# Fitting a minibinder to a lincosamide nucleotidyltransferase

Lincosamide nucleotidyltransferase A/C/D/E belongs to a family of enzymes that inactivate lincosamide antibiotics. The site considered here combined strands bearing aromatic and charged side chains, a little helix, and several loops rich in glycine and proline.

The target sequence, possibly one domain of the protein: MTGDEVVRLLATLADDGIRVWVAGGWAVDALVGRTTRPHGDLDVAVDAAQLPQSLDLLRRAGFAVTVDWSPARLELRHADGRCLDVHPVEFAADGGGVQRGHEGPDFDYAPDGFTSGTIAGASVPCLSARQQLAFRRGYPPRPVDEHDVALLRPLAASAG

The 93-residue starting binder: MSLEEAAAKLLEKHGAVLKGVSEVDDPNKYLQPNLRHEGPARVFRFSVKGKGVLLLVEFEDGEIQILNPKAFPEEVFEEIERELFRLYREARR

Modelled complex:
């Protein structure tokens, strides 16, 4: 998936009122404002209350659900090879939220876990540097995690 | 003692109670949002008083993931990470 494809997909969802944020590896690039490494799939956080509407829009855009780990996440694939991971988030009044685990612990999103970044010259909603760092804990870092953490850590410190 | 017993005792030292161990073919259903790992895996389920469920996911290649870090105070979880990562890294030698 290219940066232009990411922006168009986000715009399609947002134009129909879906609350959506770039997550995963693309979210690192969004905060840095440039491509820092190759990315395969796109991860997005969506409002869990809008999940049925989101899936209907994505189906009309040619995506099909290929993996369903509800309520935690779904994986979708387009016939042209584009892959999308959807992470439903149940929002709280303070602006934070919970991604419910599939037969396991939930994943927390802090109230300051959501911000804006830049992909292909366009402003996009994305996870904050602090939220992205929170998701890179509990396992020995891989080389790609070391790359991403080195970019994220200074951004998280300056956002304070 | 075995690697598995040592890992469980380390978590139990910090107040977790082992509730069960299971094997799964596809661990991705448990993993945190940014991580993917092929199975099979062994899943240790712990109860942490007042904090809910913590999972230790152990992969055949010796990698691990600890789920629900908020079950512990930040400094305690950092200590747990260092001790478990060292334990599993040394076991692969």

Nothing was measured in a laboratory: all structures and outcomes came from computational prediction. Each variant was made from the best design so far, called the template. Target residues are labelled as such, and all others belong to the binder.

## The long loop and the strands

The first variant put tyrosine in place of Lys29 and glutamate in place of Pro33, and was predicted to bind less tightly than the template. Tyr29 kept the lysine's contacts with target Trp69 and His102. Pro33 had rested against target His87, Phe107 and Phe135, but glutamate hardly engaged them, and neighbouring Asn34 lost hold of target Phe135. A charge may suit this aromatic patch poorly, though neither swap was tested alone.

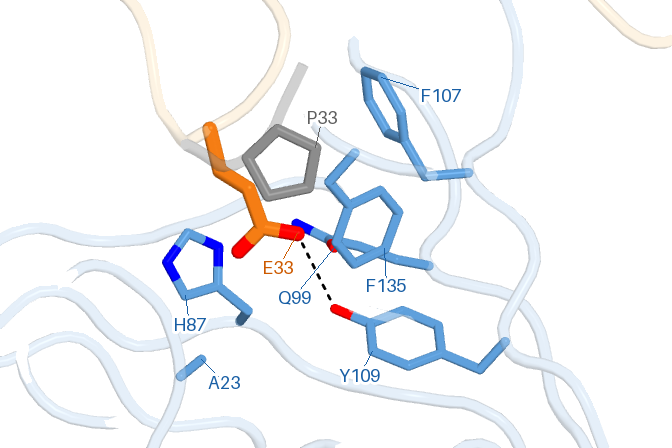
Glutamate (orange) in place of Pro33 (gray), with target residues including His87, Phe107 and Phe135 in blue. The close-ups each come from a single predicted structure, whose polar contacts are dashed; the text follows the consensus of the predictions, so the two can differ.

The binder bearing valine in place of Leu31 was modelled to engage the target about as tightly as the template. Both side chains only grazed target Arg73 and Phe107, while nearby loop contacts were traded for others. Leucine stayed.

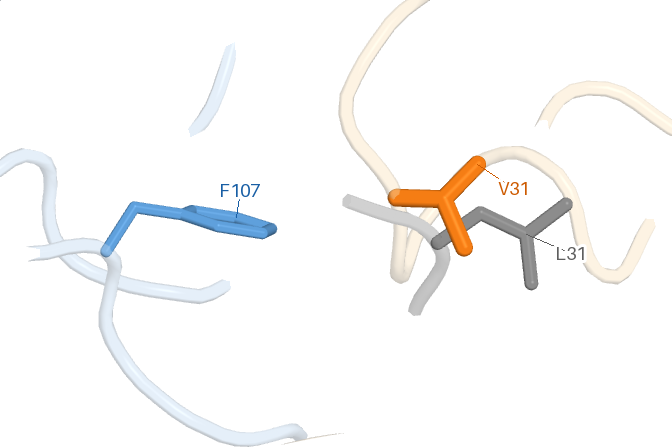
Valine in place of Leu31, with target Phe107.

With valine in place of Leu55 and threonine in place of Ile64, the predicted complex weakened. On the third strand, valine still met target Pro105; on the fourth, position 64 remained at the fringe of the interface. Elsewhere, Arg45 lost its hydrogen bond to the backbone of target Glu103. The smaller side chains may have supported the binder's sheet less well.

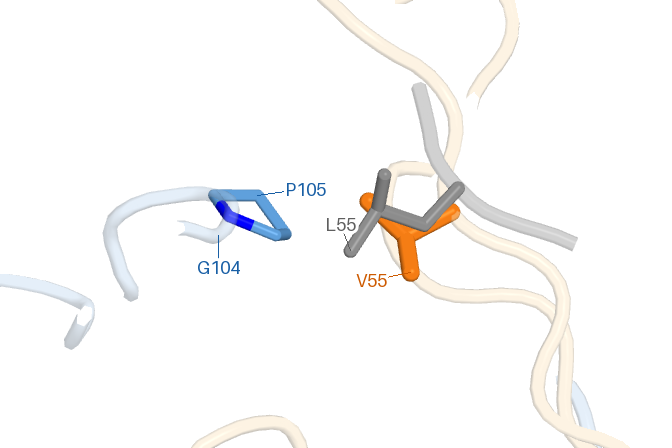
Valine in place of Leu55, with target Gly104 and Pro105.

Predicted affinity with arginine in place of Asn34 and phenylalanine in place of Leu35 was essentially unaltered. In the loop, Arg34 kept a hydrogen bond to target Tyr139 and added a salt bridge to target Asp145, while Phe35 reached beyond target Tyr139 to target Arg142. The new charge also lay near target Arg37 and Arg136, perhaps cancelling those gains. Neither swap was kept.

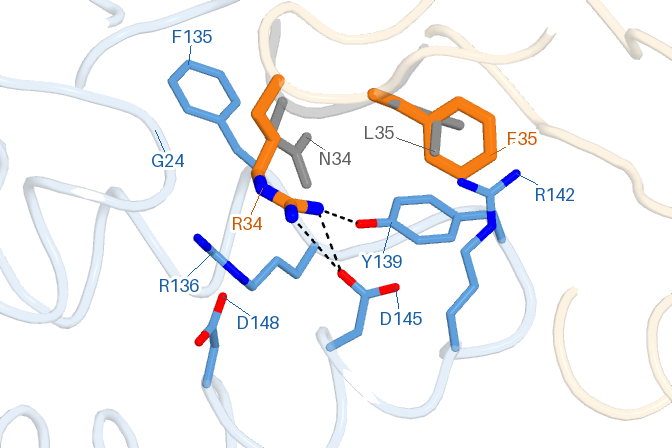
Arginine in place of Asn34 and phenylalanine in place of Leu35, with target Arg136, Tyr139, Arg142 and Asp145.

The variant with proline in place of Gln32 was expected to bind more strongly, and became the template. Proline kept the packing against target Phe107 and Phe135 but gave up hydrogen bonds to the backbone of target Phe135 and Arg137, the latter now taken up by Gln65. A nonpolar ring plausibly suited the two phenylalanines, and may also have stiffened the loop.

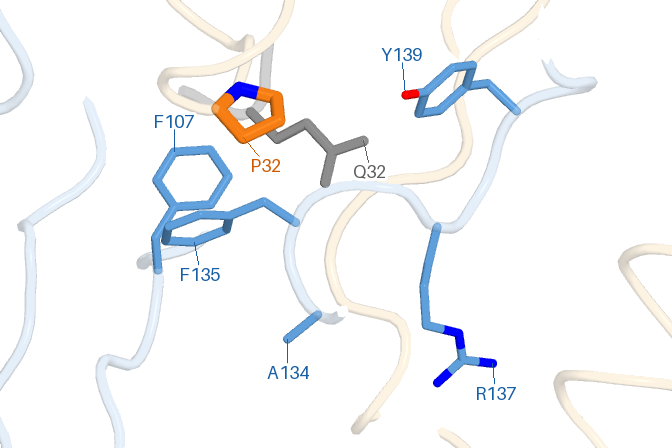
Proline in place of Gln32, with target Phe107, Phe135 and Arg137.

## The loop's flanks and the second helix

Taken together, arginine in place of Asn28 and proline in place of Arg36 were predicted to loosen binding. Arg28 gained contact with target Trp69 and a salt bridge to target Glu75, but sat near the like charge of target Arg73. Pro36 lost salt bridges to target Asp41, Glu75 and Asp85. Those need not have been the cause, since proline also constrains the backbone and removes its hydrogen-bond donor.

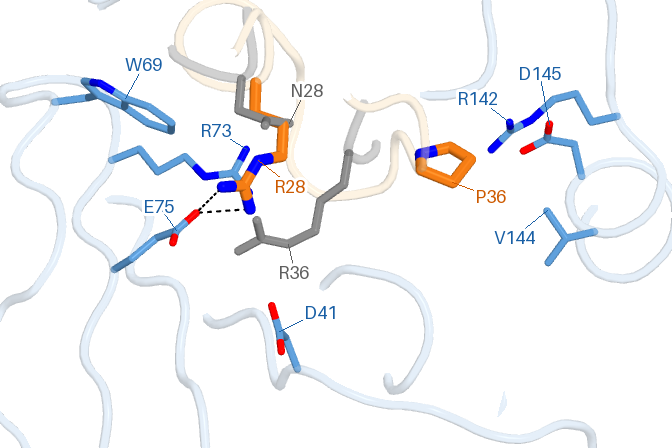
Proline in place of Arg36 and arginine in place of Asn28, with target Asp41, Trp69, Arg73 and Glu75.

The binder bearing alanine in place of Asn28, serine in place of Leu35 and aspartate in place of Glu81 was modelled to hold the target far less tightly. Ala28 touched target Trp69, but Ser35 abandoned the leucine's contact with target Tyr139. On the second helix, the shorter Asp81 still hydrogen-bonded to target Gly138 but no longer lay against it. Lost packing along this target loop was a plausible cause, though no single swap could be blamed.

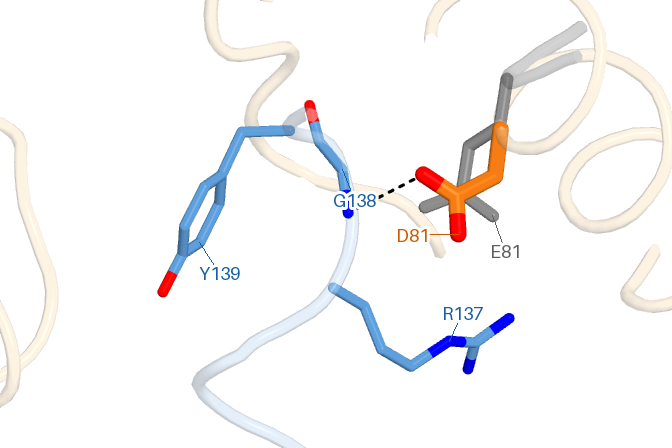
Aspartate in place of Glu81, with target Arg137, Gly138 and Tyr139.

## The centre of the loop and its surroundings

Owing to serine in place of Asn34, the computed complex weakened. Asparagine had contacted target Phe135 and Arg136 and hydrogen-bonded to target Tyr139. Serine engaged only target Arg136, suggesting that in this template it was too short to span the three.

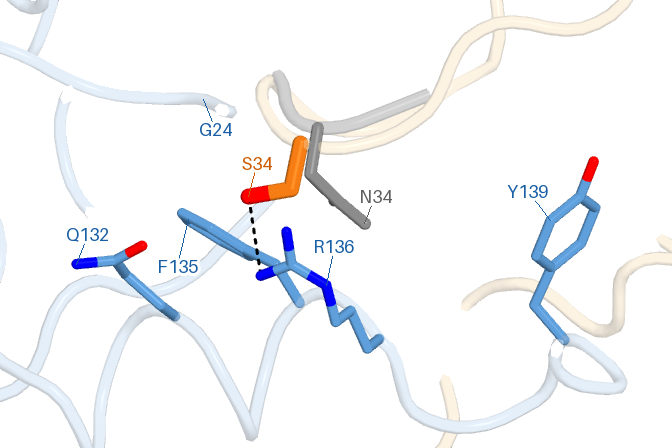
Serine in place of Asn34, with target Phe135, Arg136 and Tyr139.

The variant with glycine in place of Tyr30 and glutamate in place of Pro32 was expected to bind far less strongly. Glycine lost the tyrosine's packing against target Glu103, while Glu32 left target Phe135 and brought its negative charge near target Asp43. The binder shifted on the target. Both swaps would make the loop more flexible, which may have compounded the repulsion.

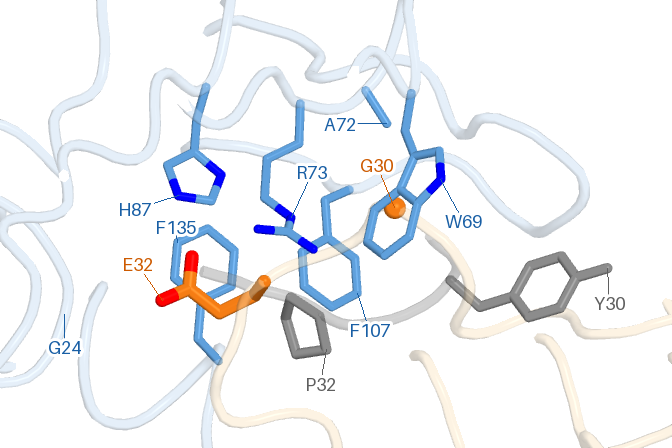
Glutamate in place of Pro32 and glycine in place of Tyr30, with target Trp69, Arg73, Phe107 and Phe135.

Predicted affinity with serine in place of Asn34, lysine in place of Gly52 and glutamine in place of Glu63 was improved, and all three entered the template. This time Ser34 contacted both target Phe135 and Arg136, hydrogen-bonding to the former's backbone. On the strands, Lys52 brushed target Gly104 and Pro105, and Gln63 lay lightly against target Tyr139, Pro140 and Arg142. Because serine alone had done worse, the gain presumably depended on one or both partners, although their faint contacts did not explain how.

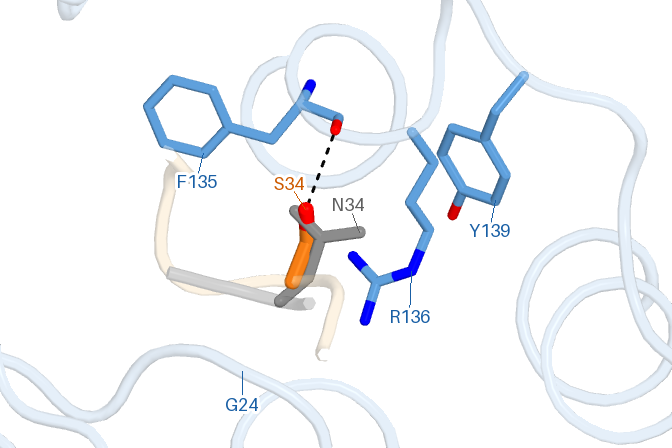
Serine in place of Asn34, with target Gly24, Phe135, Arg136 and Tyr139.

## The edges of the interface

As a pair, arginine in place of Asn68 and glutamine in place of Glu74 were predicted to leave binding about as tight as before. Loop residue 68 drew back from target Pro105, helix residue 74 lost its salt bridge to target Arg137, and the binder repositioned. Either those contacts mattered little or new ones compensated. The template was unchanged.

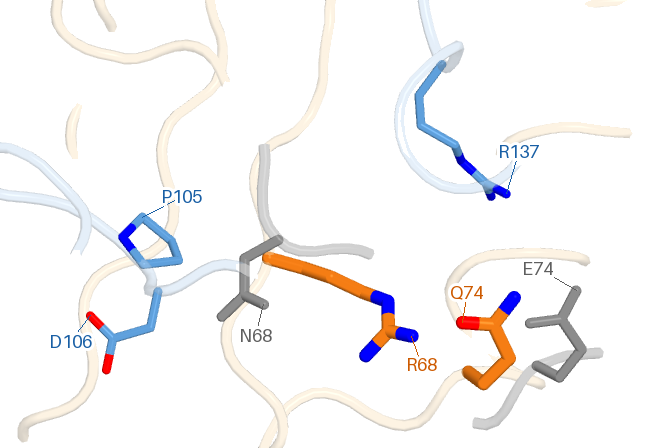
Arginine in place of Asn68 and glutamine in place of Glu74, with target Pro105, Asp106 and Arg137.

The binder bearing glutamine in place of both Glu78 and Tyr88 was modelled to engage less tightly. These helix positions kept their partners, with 78 skimming target Arg137 and 88 resting on target Pro140, so the contacts gave no clear explanation. Aromatic rings often stack well on proline, and glutamine may have been a poor substitute.

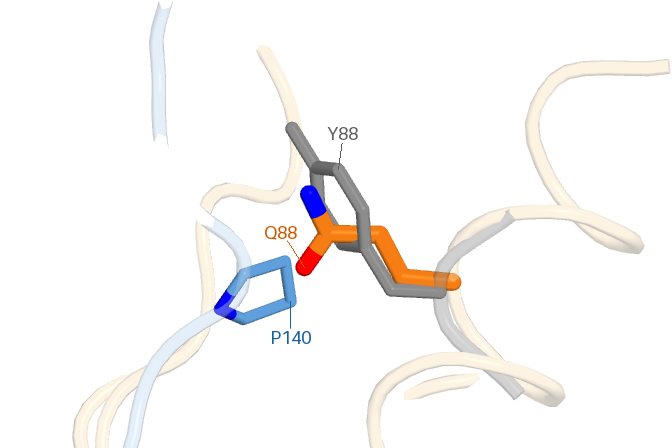
Glutamine in place of Tyr88, with target Pro140.

## Around the target's Pro140 and Arg142

With isoleucine in place of Leu35 and arginine in place of Asp61, the predicted complex strengthened, and both swaps joined the template. Ile35 kept the contact with target Tyr139 and added target Arg142, which Gln63 now also lay against. Arg61, in a loop where aspartate had made no lasting contact, brought a like charge near that same target arginine. Better packing therefore seemed the likelier explanation, but the swaps were not separated.

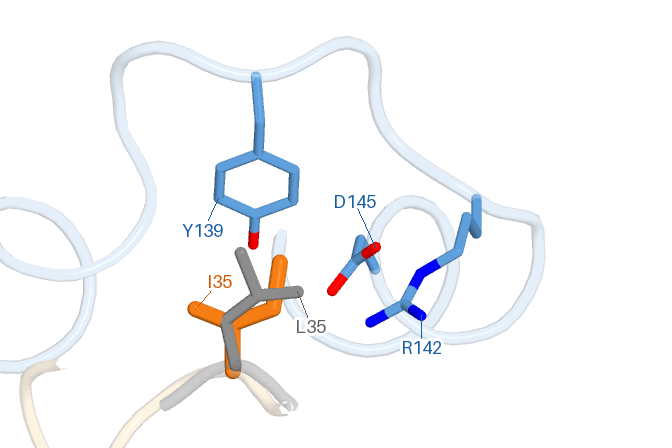
Isoleucine in place of Leu35, with target Tyr139, Arg142 and Asp145.

The variant with methionine in place of Asp26 and glutamate in place of Gln63 was expected to bind less strongly. Met26 kept the loop's contact with target Trp69 and removed a like charge near target Glu75. Glu63, however, lost the glutamine's hydrogen bond to the backbone of target Pro140 and its packing against target Arg142. An amide can donate a hydrogen bond to a backbone carbonyl and a carboxylate cannot, which may explain the result.

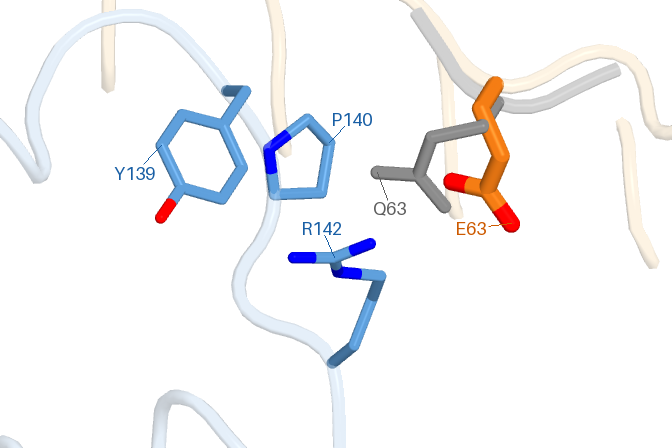
Glutamate in place of Gln63, with target Tyr139, Pro140 and Arg142.

Taken alone, serine in place of Arg36 gave a binder predicted to hold about as tightly as the template, and it was not adopted. Salt bridges to target Glu75 and Asp85 disappeared, as did the like charge beside target Arg73, while a backbone hydrogen bond to target Arg142 survived. The arginine's charge apparently offered little net benefit, so the earlier Pro36 variant more likely suffered from proline itself or from Arg28.

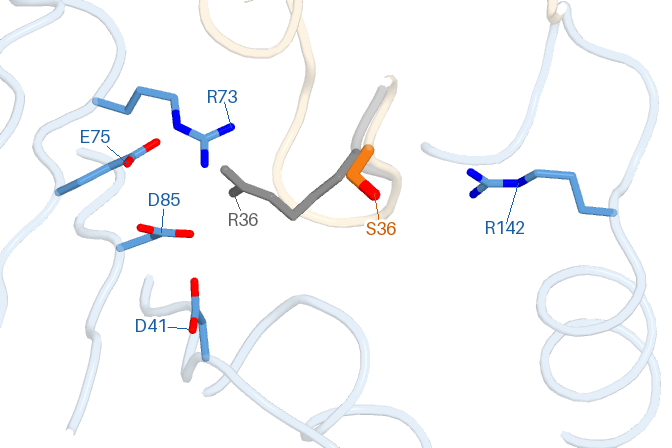
Serine in place of Arg36, with target Arg73, Glu75, Asp85 and Arg142.

The binder bearing methionine in place of both Tyr30 and Ile64 was modelled to engage less tightly. Met64 still lay against target Pro140, but Met30 only skimmed target Glu103, where tyrosine had packed. Lys52 and Lys70 also lost packing contacts. The flat ring may have seated the loop better than a flexible chain could, though a cost at position 64 could not be excluded.

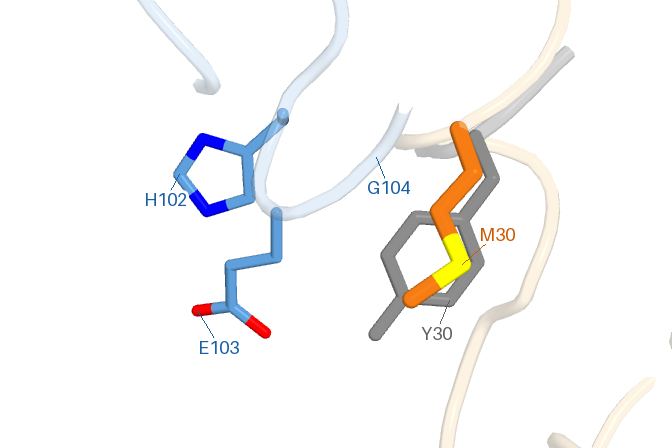
Methionine in place of Tyr30, with target His102, Glu103 and Gly104.

## The whole interface

The best design carried Pro32, Ser34, Ile35, Lys52, Arg61 and Gln63. It was predicted to be far better than the starting binder, with a confidently modelled interface.

Its sequence: MSLEEAAAKLLEKHGAVLKGVSEVDDPNKYLPPSIRHEGPARVFRFSVKGKKVLLLVEFERGQIQILNPKAFPEEVFEEIERELFRLYREARR

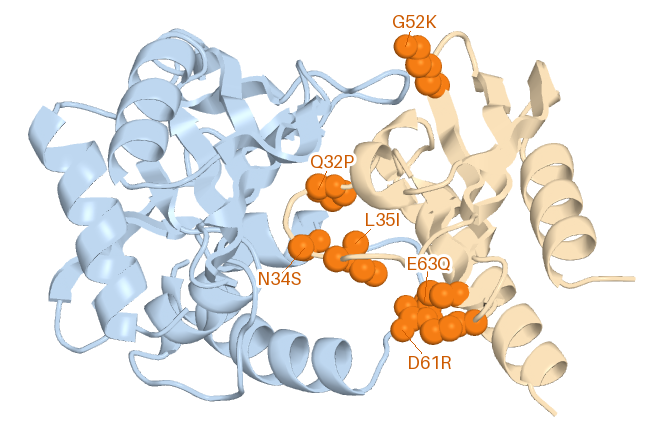
The final complex, with the target pale blue, the binder pale orange and side chains that differ from the start as orange spheres.

The predictions favored compact, nonpolar prolines at binder positions 32 and 33, against the target's His87, Phe107 and Phe135. They also favored a substantial hydrophobic side chain at 35, against target Tyr139. Position 34 depended on context, with serine succeeding only alongside Lys52 and Gln63.

Along the target loop from Gly138 to Arg142, the preferred design used a backbone hydrogen bond from Ile66, a neutral amide at 63, isoleucine at 64, glutamate at 81 and aromatic rings at 77, 85 and 88. Tyr30 rested against target Glu103. Most of these preferences came from combined swaps, and positions 66, 77 and 85 were never varied.

The predictions disfavored variants that put acids into the aromatic patch, removed the tyrosine at 30 or 88, placed proline at 36, or shortened 35 and 81 together. Salt bridges from 36 and 74 appeared dispensable. Overall, this target seemed to reward close packing and a well-supported loop more than additional charge pairs.